# Designing a minibinder against a Sulfurimonas periplasmic heavy metal sensor

A histidine sits on a loop of this periplasmic heavy metal sensor from Sulfurimonas, just ahead of a helix bearing methionine, isoleucine and leucine. Facing it is a three-helix minibinder of 69 residues. All structures and outcomes here are computed: each verdict rests on a score for the predicted interface rather than on an experiment.

Target sequence: MKKTLLTLLTATMLLTGVSTLLNANQGDKAAKPFLIQGKLPHLTMMVKILWDDEDLALTPEQKTKLLTIRKHTMGTAKTLKIQIIKLENEVVKRSNENAKPASLKALVDDIAKLRAEATMVHLDCIYDTRMILSEDQLYVVE

Starting binder sequence: SEEEFEEAMEMLEEMMRWMKRHKGSMSKEKALRMFERFIEEVEEDVSEEELEILAFYFLQFYNDLFSNQ

Co-folded model of the target and the binder:
């Protein structure tokens, strides 16, 4: 076990301030209007957590293909997140300046389009990953 | 960012659901190793403070998962 992980777990158990932060996060979270929220699997993450699992038994060829999908997916997702954050910040700024809502529509439409693209990136990643894995492997990871 | 932390929390919950489904073959050592790999996946996207929050949630789950052994 990495020293960093052990240190993090030990420090967390001893910290009194974590309860205050966790309460703020739990009490302040509201459902965000994403296109698909909390229902799509993080299949690539689960495959990476189980990378060397004996029951999953990834082959070297599968690992190479999965790392390629991961690199492309993460790169595209990063670009989309940067664009979404920029536009959302502009909407918030103009709203705080009492802009008429109709004047914000083009920005909101652009955000919706970018979030749809991010959703498609996630769906493509899930599909491509499933096409690489066998039915038996999918049963293990899913 | 807040969005990256929310995604990391969803990923943590997915991993914990998997551990619960596979409780019969789960050792404490395997669970901690899986959490270490989870941290490797998210550590560049979230702050150190946010990592401590994720670790706190995982420890609560971990203690519950093994409380009746």
């Amino acid at each position: 076990m990495k020293k960093t992980l052990l240190t993090l777990l030990t420090a967390t158990m001893l910290l009194t301030g974590v309860s205050t932060l966790l309460n703020a996060n739990q009490g302040d979270k509201a459902a965000k209007p994403f296109l698909i929220q909390g229902k799509l699997p993080h299949l690539t993450m689960m495959v990476k957590i189980l990378w060397d699992d004996e029951d999953l038994a990834l082959t070297p060829e599968q690992k190479t293909k999965l790392l390629t999908i991961r690199k492309h997916t993460m790169g595209t997702a990063k670009t989309l997140k940067i664009q979404i954050i920029k536009l959302e910040n502009e909407v918030v700024k103009r709203s705080n300046e009492n802009a008429k809502p109709a004047s914000l529509k083009a920005l909101v439409d652009d955000i919706a389009k970018l979030r749809a693209e991010a959703t498609m990136v996630h769906l493509d990643c899930i599909y491509d990953t499933r096409m690489i894995l066998s039915e038996d492997q999918l049963y293990v990871v899913e | 960012s807040e969005e990256e932390f929310e995604e990391a929390m969803e990923m943590l919950e997915e991993m914990m659901r998997w551990m619960k489904r596979h409780k019969g073959s789960m050792s404490k050592e395997k669970a901690l190793r899986m959490f270490e790999r989870f941290i490797e996946e998210v550590e560049e996207d979230v702050s150190e403070e946010e990592l401590e929050i994720l670790a706190f949630y995982f420890l609560q789950f971990y203690n519950d998962l093994f409380s009746n052994q």

Each trial mutates the baseline, the best design so far. Mutated positions always belong to the binder.

## Trial 1: E to V at position 49

The mutation leaves the score essentially unchanged and is not kept. Neither side chain at this helix 3 position holds a steady contact with the target, which probably explains the indifference.

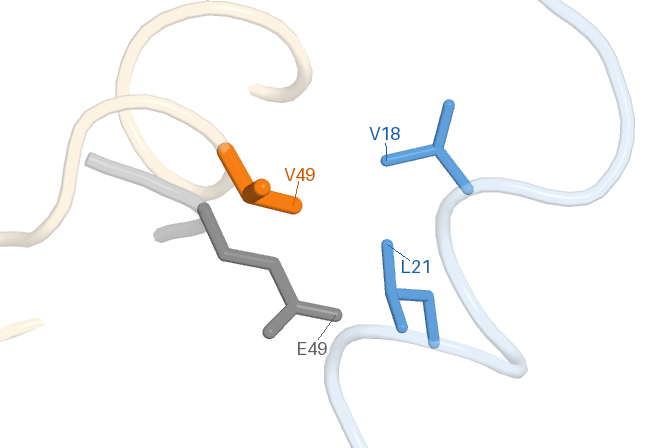
E to V at position 49 near target V18 and L21, with the old side chain gray, the new one orange and target residues blue. In every panel, a dashed line is a polar contact in that particular model; the text counts only contacts that most of the models share.

## Trial 2: E to D at position 40

By the score this is a tie, so the baseline stays. The shorter acid on helix 2 loses the salt bridge to target K2, a pairing that appears dispensable.

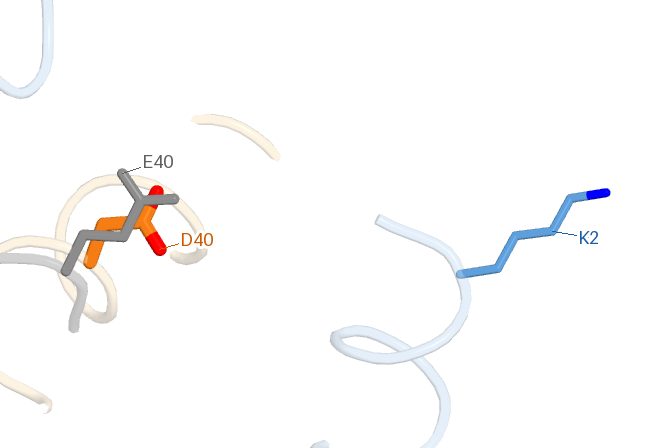
E to D at position 40, with target K2.

## Trial 3: E to K at position 4

The mutant is far inferior by the score and is dropped. Binder E4, on helix 1, only grazes target K81, yet with lysine there the binder cannot be placed confidently. Repulsion between the two lysines is a plausible cause.

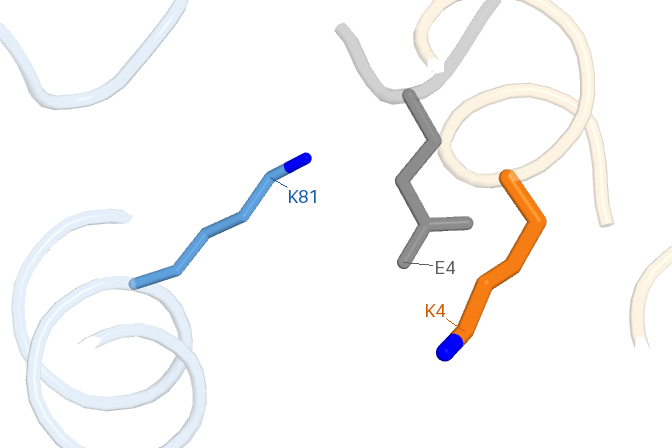
E to K at position 4, with target K81.

## Trial 4: E to K at position 10, K to A at 30, E to D at 36

The score rates this trio inferior, and the baseline stands. Binder K10, like the glutamate before it, merely brushes target H42. Alanine at 30 forfeits the salt bridge to target D53, and aspartate at 36 leaves target K2 and L5 to hydrogen-bond with T4. The whole pose shifts, and no single mutation can be blamed.

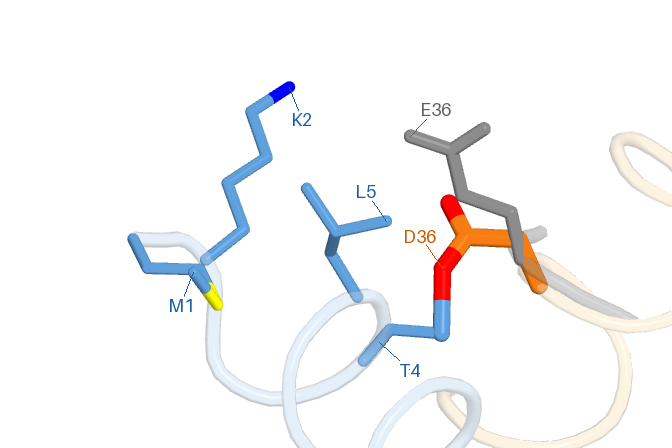
E to D at position 36, with target M1, K2, T4 and L5.

## Trial 5: M to W at position 34

Tryptophan proves far inferior by the score and is rejected. Binder M34, on helix 2, lies against target I49 and L50, whereas the mutant has no reliable docked arrangement. A flexible methionine can mold itself to these side chains, while a rigid double ring is probably too bulky.

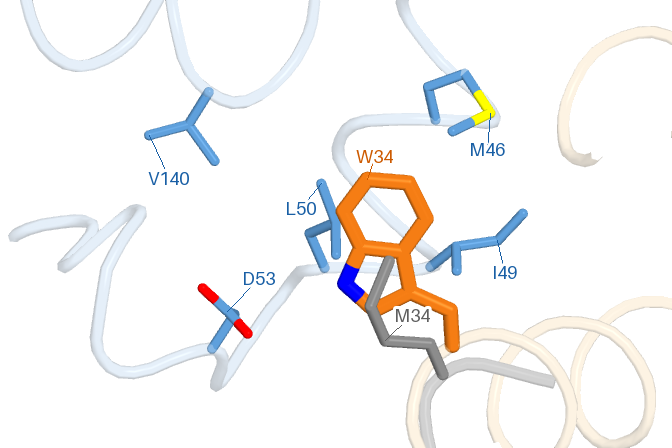
M to W at position 34, with target M46, I49 and L50.

## Trial 6: E to L at position 7

This design is far superior by the score and becomes the baseline. Position 7, on helix 1, trades a salt bridge with target K81 for hydrophobic contact with target F34. Binder E4 takes over the bridge, and E10 replaces E14 in hydrogen bonding to the side chain of target H42. The likely benefit is that leucine covers an aromatic surface while K81 keeps a partner.

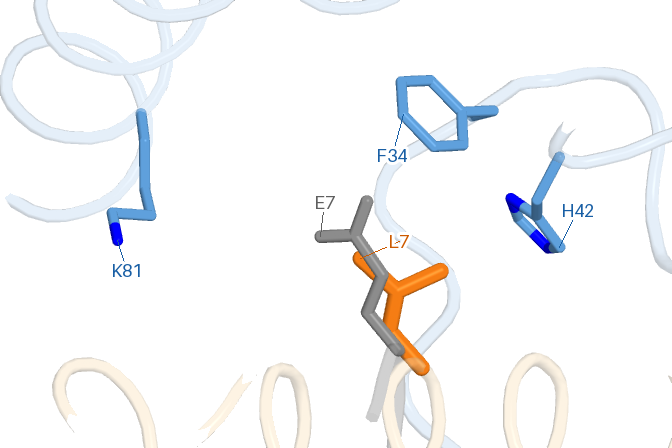
E to L at position 7, with target F34, H42 and K81.

## Trial 7: E to Y at position 4

The score is level with the baseline, so E4 remains. Tyrosine gives up the salt bridge but rests against target K81 and P33. Ring packing apparently makes up for the lost charge pair.

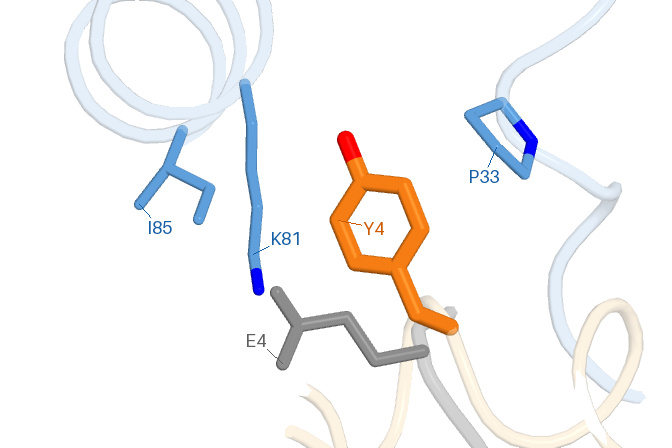
E to Y at position 4, with target P33 and K81.

## Trial 8: M to S at position 11, R to Y at 21, R to M at 37

Together these are far inferior by the score, and all are discarded. The small serine keeps contact with target M45 but loses H42. Tyrosine at 21 drops the hydrogen bond to the backbone of target E142. Methionine at 37 still touches target I49, but loses both the hydrogen bond to its backbone and the salt bridge to D52. Any of these losses could contribute.

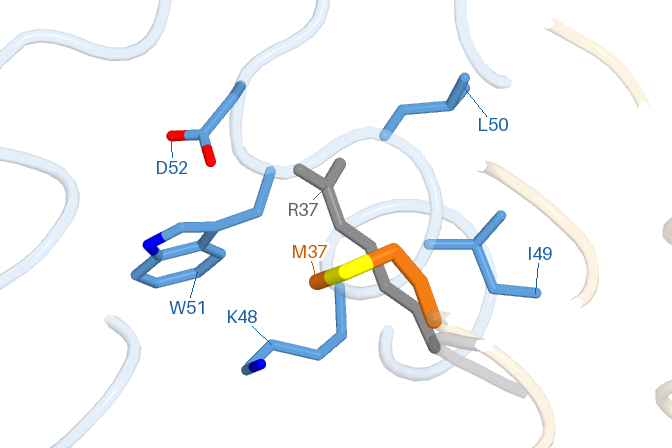
R to M at position 37, with target I49 and D52.

## Trial 9: R to L at position 37

No real change registers in the score, and R37 stays. Leucine also keeps the packing on target I49 while shedding both polar links. Those links therefore seem optional, which hints that trial 8 suffers mainly at position 11 or 21.

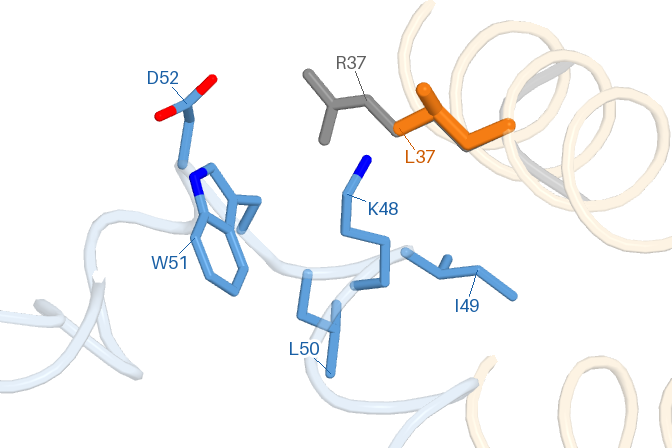
R to L at position 37, with target I49 and D52.

## Trial 10: E to Q at position 10, E to D at 36, I to V at 39

The combination is inferior by the score and is set aside. Binder E10 hydrogen-bonds to target H42 and the backbone of G38, whereas glutamine only skims that loop. Aspartate at 36 retains packing on target K2 but loses its hydrogen bond and L5, and valine gives up a marginal touch on target L8. Weaker loop contact is one possible cause, though it is not isolated.

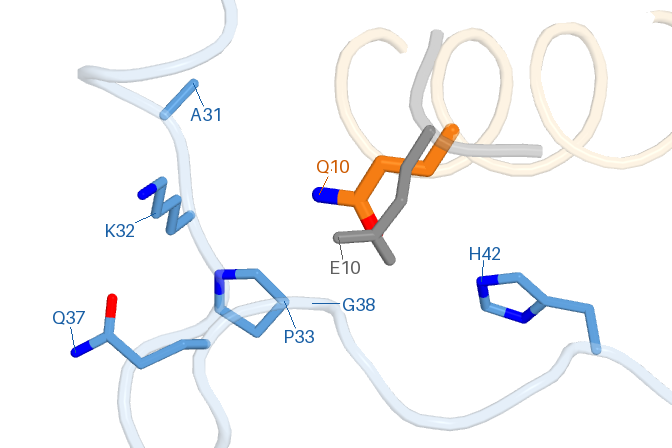
E to Q at position 10, with target G38 and H42.

## Trial 11: F to S at position 35

Serine scores about even with phenylalanine and is not adopted. It still touches target L5, which binder F38 and I39 now reach as well. These helix 2 neighbors may compensate for the missing ring.

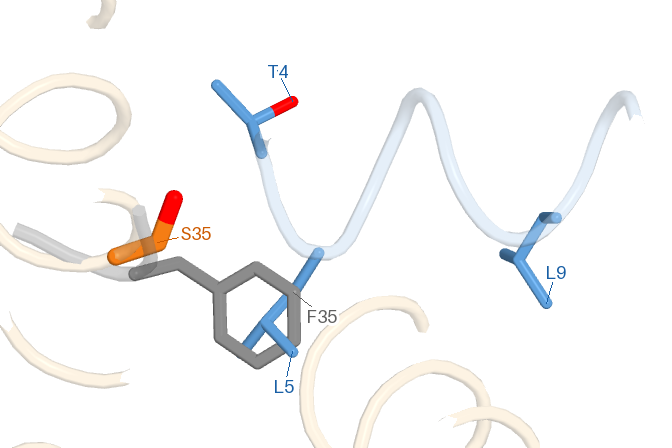
F to S at position 35, with target T4, L5 and L9.

## Trial 12: E to Y at position 4, K to G at 30, L to M at 32

By the score the result is inferior, leaving the baseline in place. Tyrosine lies on target K81 without a salt bridge, and position 32 remains peripheral. Glycine removes the bridge to target D53 and tends to destabilize helices. Since tyrosine alone is neutral, position 30 is a reasonable suspect.

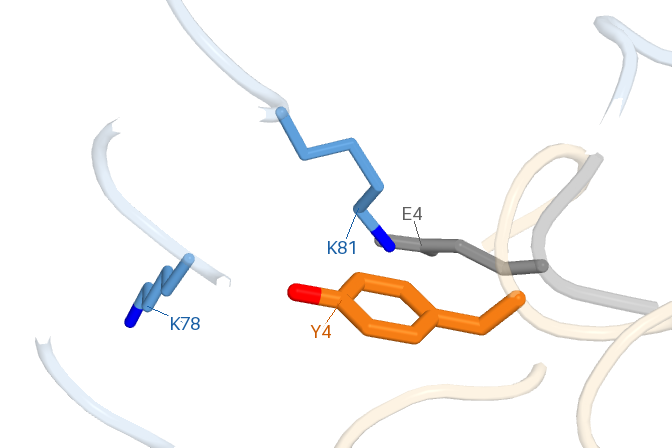
E to Y at position 4, with target K78 and K81.

## Trial 13: E to A at position 6

Alanine is superior by the score and joins L7 in the baseline. The contact at this helix 1 position moves from target A30 to K32. A small, helix-favoring residue may sit more comfortably against the loop, though the contacts alone do not explain the gain.

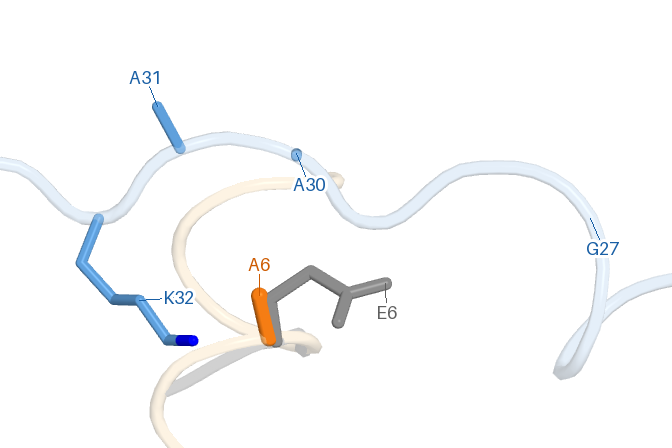
E to A at position 6, with target A30 and K32.

## Trial 14: A to Y at position 55

The score holds steady, and the baseline is retained. Alanine on helix 3 has no lasting contact here, while tyrosine reaches target L9. Binder E40 loses its bridge to target K2, and the added packing yields no net benefit.

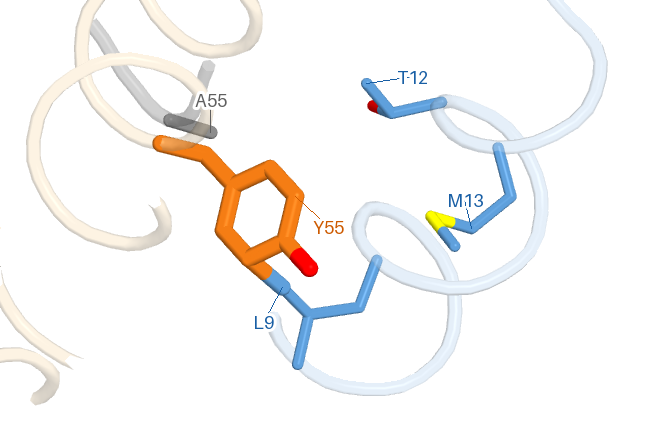
A to Y at position 55, with target L9, T12 and M13.

## Trial 15: E to S at position 10, R to L at 37, E to L at 52

This set comes out inferior by the score and is not kept. Serine preserves a hydrogen bond to target H42 but loses K32 and the backbone of G38. Leucine at 37 again drops the bridge to target D52, and position 52 stays marginal. Because L37 is tolerated alone in trial 9, suspicion falls on the shortened side chain at 10.

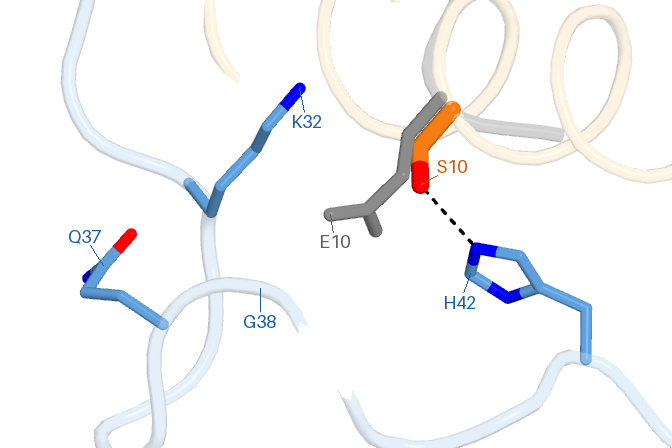
E to S at position 10, with target K32, G38 and H42.

## Trial 16: E to Y at position 4, M to V at 15, A to Y at 55

The score ranks this design superior, and all three mutations enter the baseline. Binder Y4 exchanges its salt bridge for packing on target P33 alongside K81. Position 15, on helix 1, switches from target I49 to M45, and Y55 covers target L5 and L9. Binder L7 also gains target P33. Each tyrosine is neutral alone in earlier trials, but valine is never tested separately, so the credit belongs to the combination.

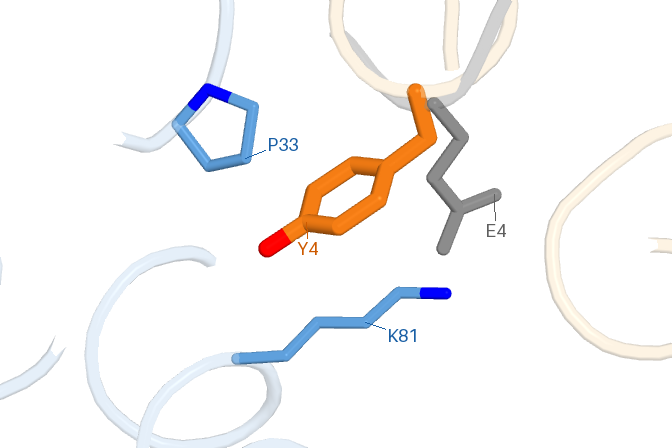
E to Y at position 4, with target P33 and K81.

## Trial 17: E to Q at position 41

Glutamine is far inferior by the score, so E41 remains. This helix 2 glutamate lies on target M45 and forms a salt bridge with target R70. The similarly sized amide touches both and hydrogen-bonds to R70 and the M45 backbone, which suggests that the missing negative charge is what matters.

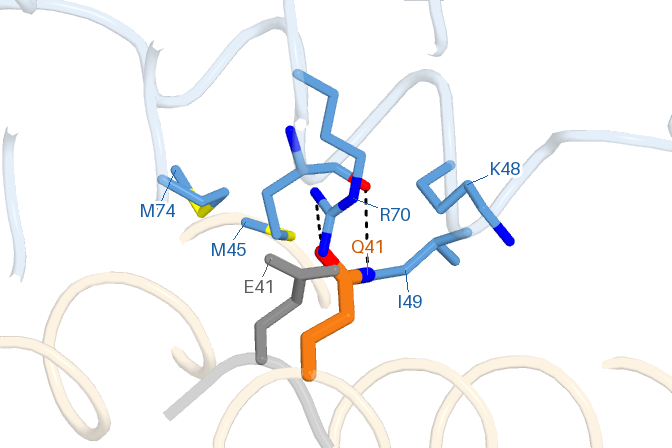
E to Q at position 41, with target M45 and R70.

## Trial 18: E to K at position 41

Lysine, too, is far inferior by the score and is rejected. The model no longer settles on a trustworthy complex. A positive charge replacing the partner of target R70 would be expected to repel it.

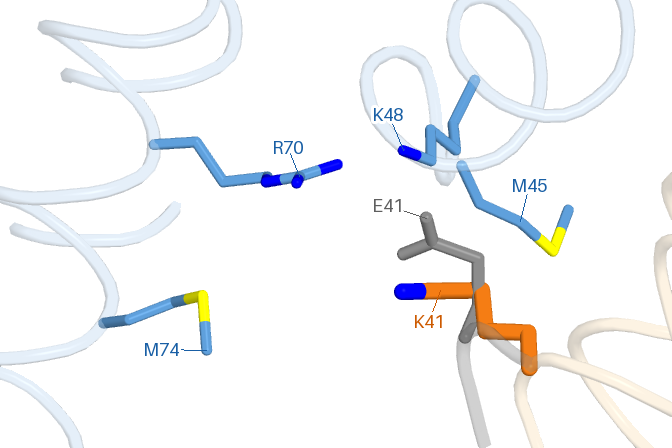
E to K at position 41, with target K48 and R70.

## Trial 19: E to M at position 3, R to N at 21, D to H at 45

By the score these mutations are far inferior, and none is kept. Methionine escapes the like charge of target E88 and adds packing, including on target I84 and I85, but loses the salt bridge to R115. Asparagine loses the backbone of target E142, and histidine loses the bridge to target K81. The extra packing apparently cannot offset these polar losses, whose individual costs are unknown.

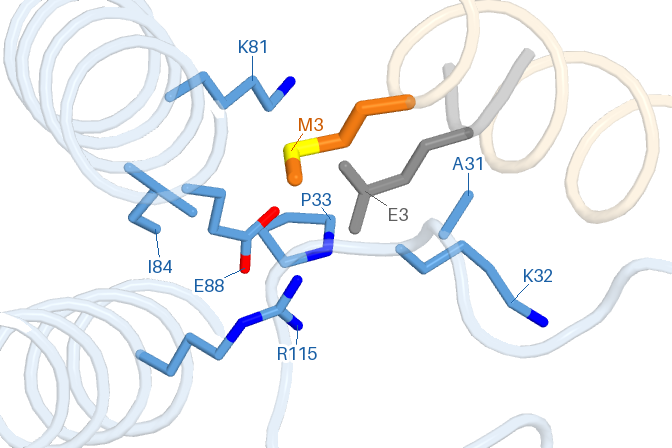
E to M at position 3, with target I84, E88 and R115.

## The final design

The best design is the baseline from trial 16, carrying Y4, A6, L7, V15 and Y55. It is far superior to the start by the score, and its predicted interface is confident.

Final binder sequence: SEEYFALAMEMLEEVMRWMKRHKGSMSKEKALRMFERFIEEVEEDVSEEELEILYFYFLQFYNDLFSNQ

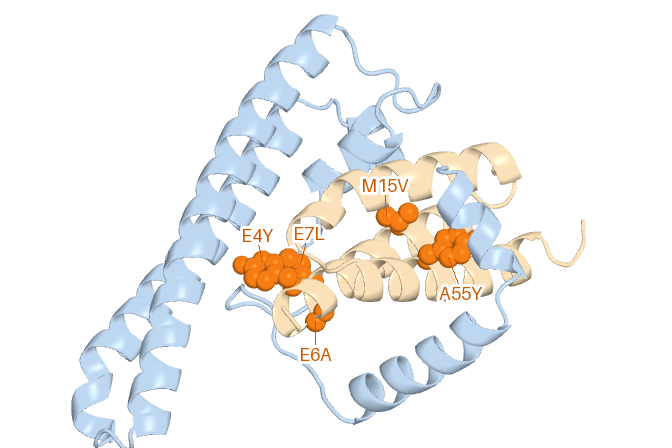
The final complex, with the target pale blue, the binder pale orange and side chains that differ from the start as orange spheres.

## What this target wants

On helix 1, the predictions favor leucine at position 7 against target P33 and F34, and alanine at 6 beside target K32. Position 4 accepts glutamate or tyrosine next to target K81. On helix 2, they favor an acid at 41 facing target R70 and flexible methionine at 34 against target I49 and L50. Binder M11, V15, W18 and F38 complete the modelled hydrophobic contact around target M45, M46 and L50.

Evidence from combined mutations more tentatively supports keeping binder E10 and M11 by target H42, R21 by the E142 backbone and K30 by D53, along with the acids at 3 and 45 that pair with target R115 and K81. Positions 35, 37, 40 and 49 tolerate the single substitutions tried. The predictions disfavor lysine at 4 or 41, a neutral amide at 41 and bulky tryptophan at 34.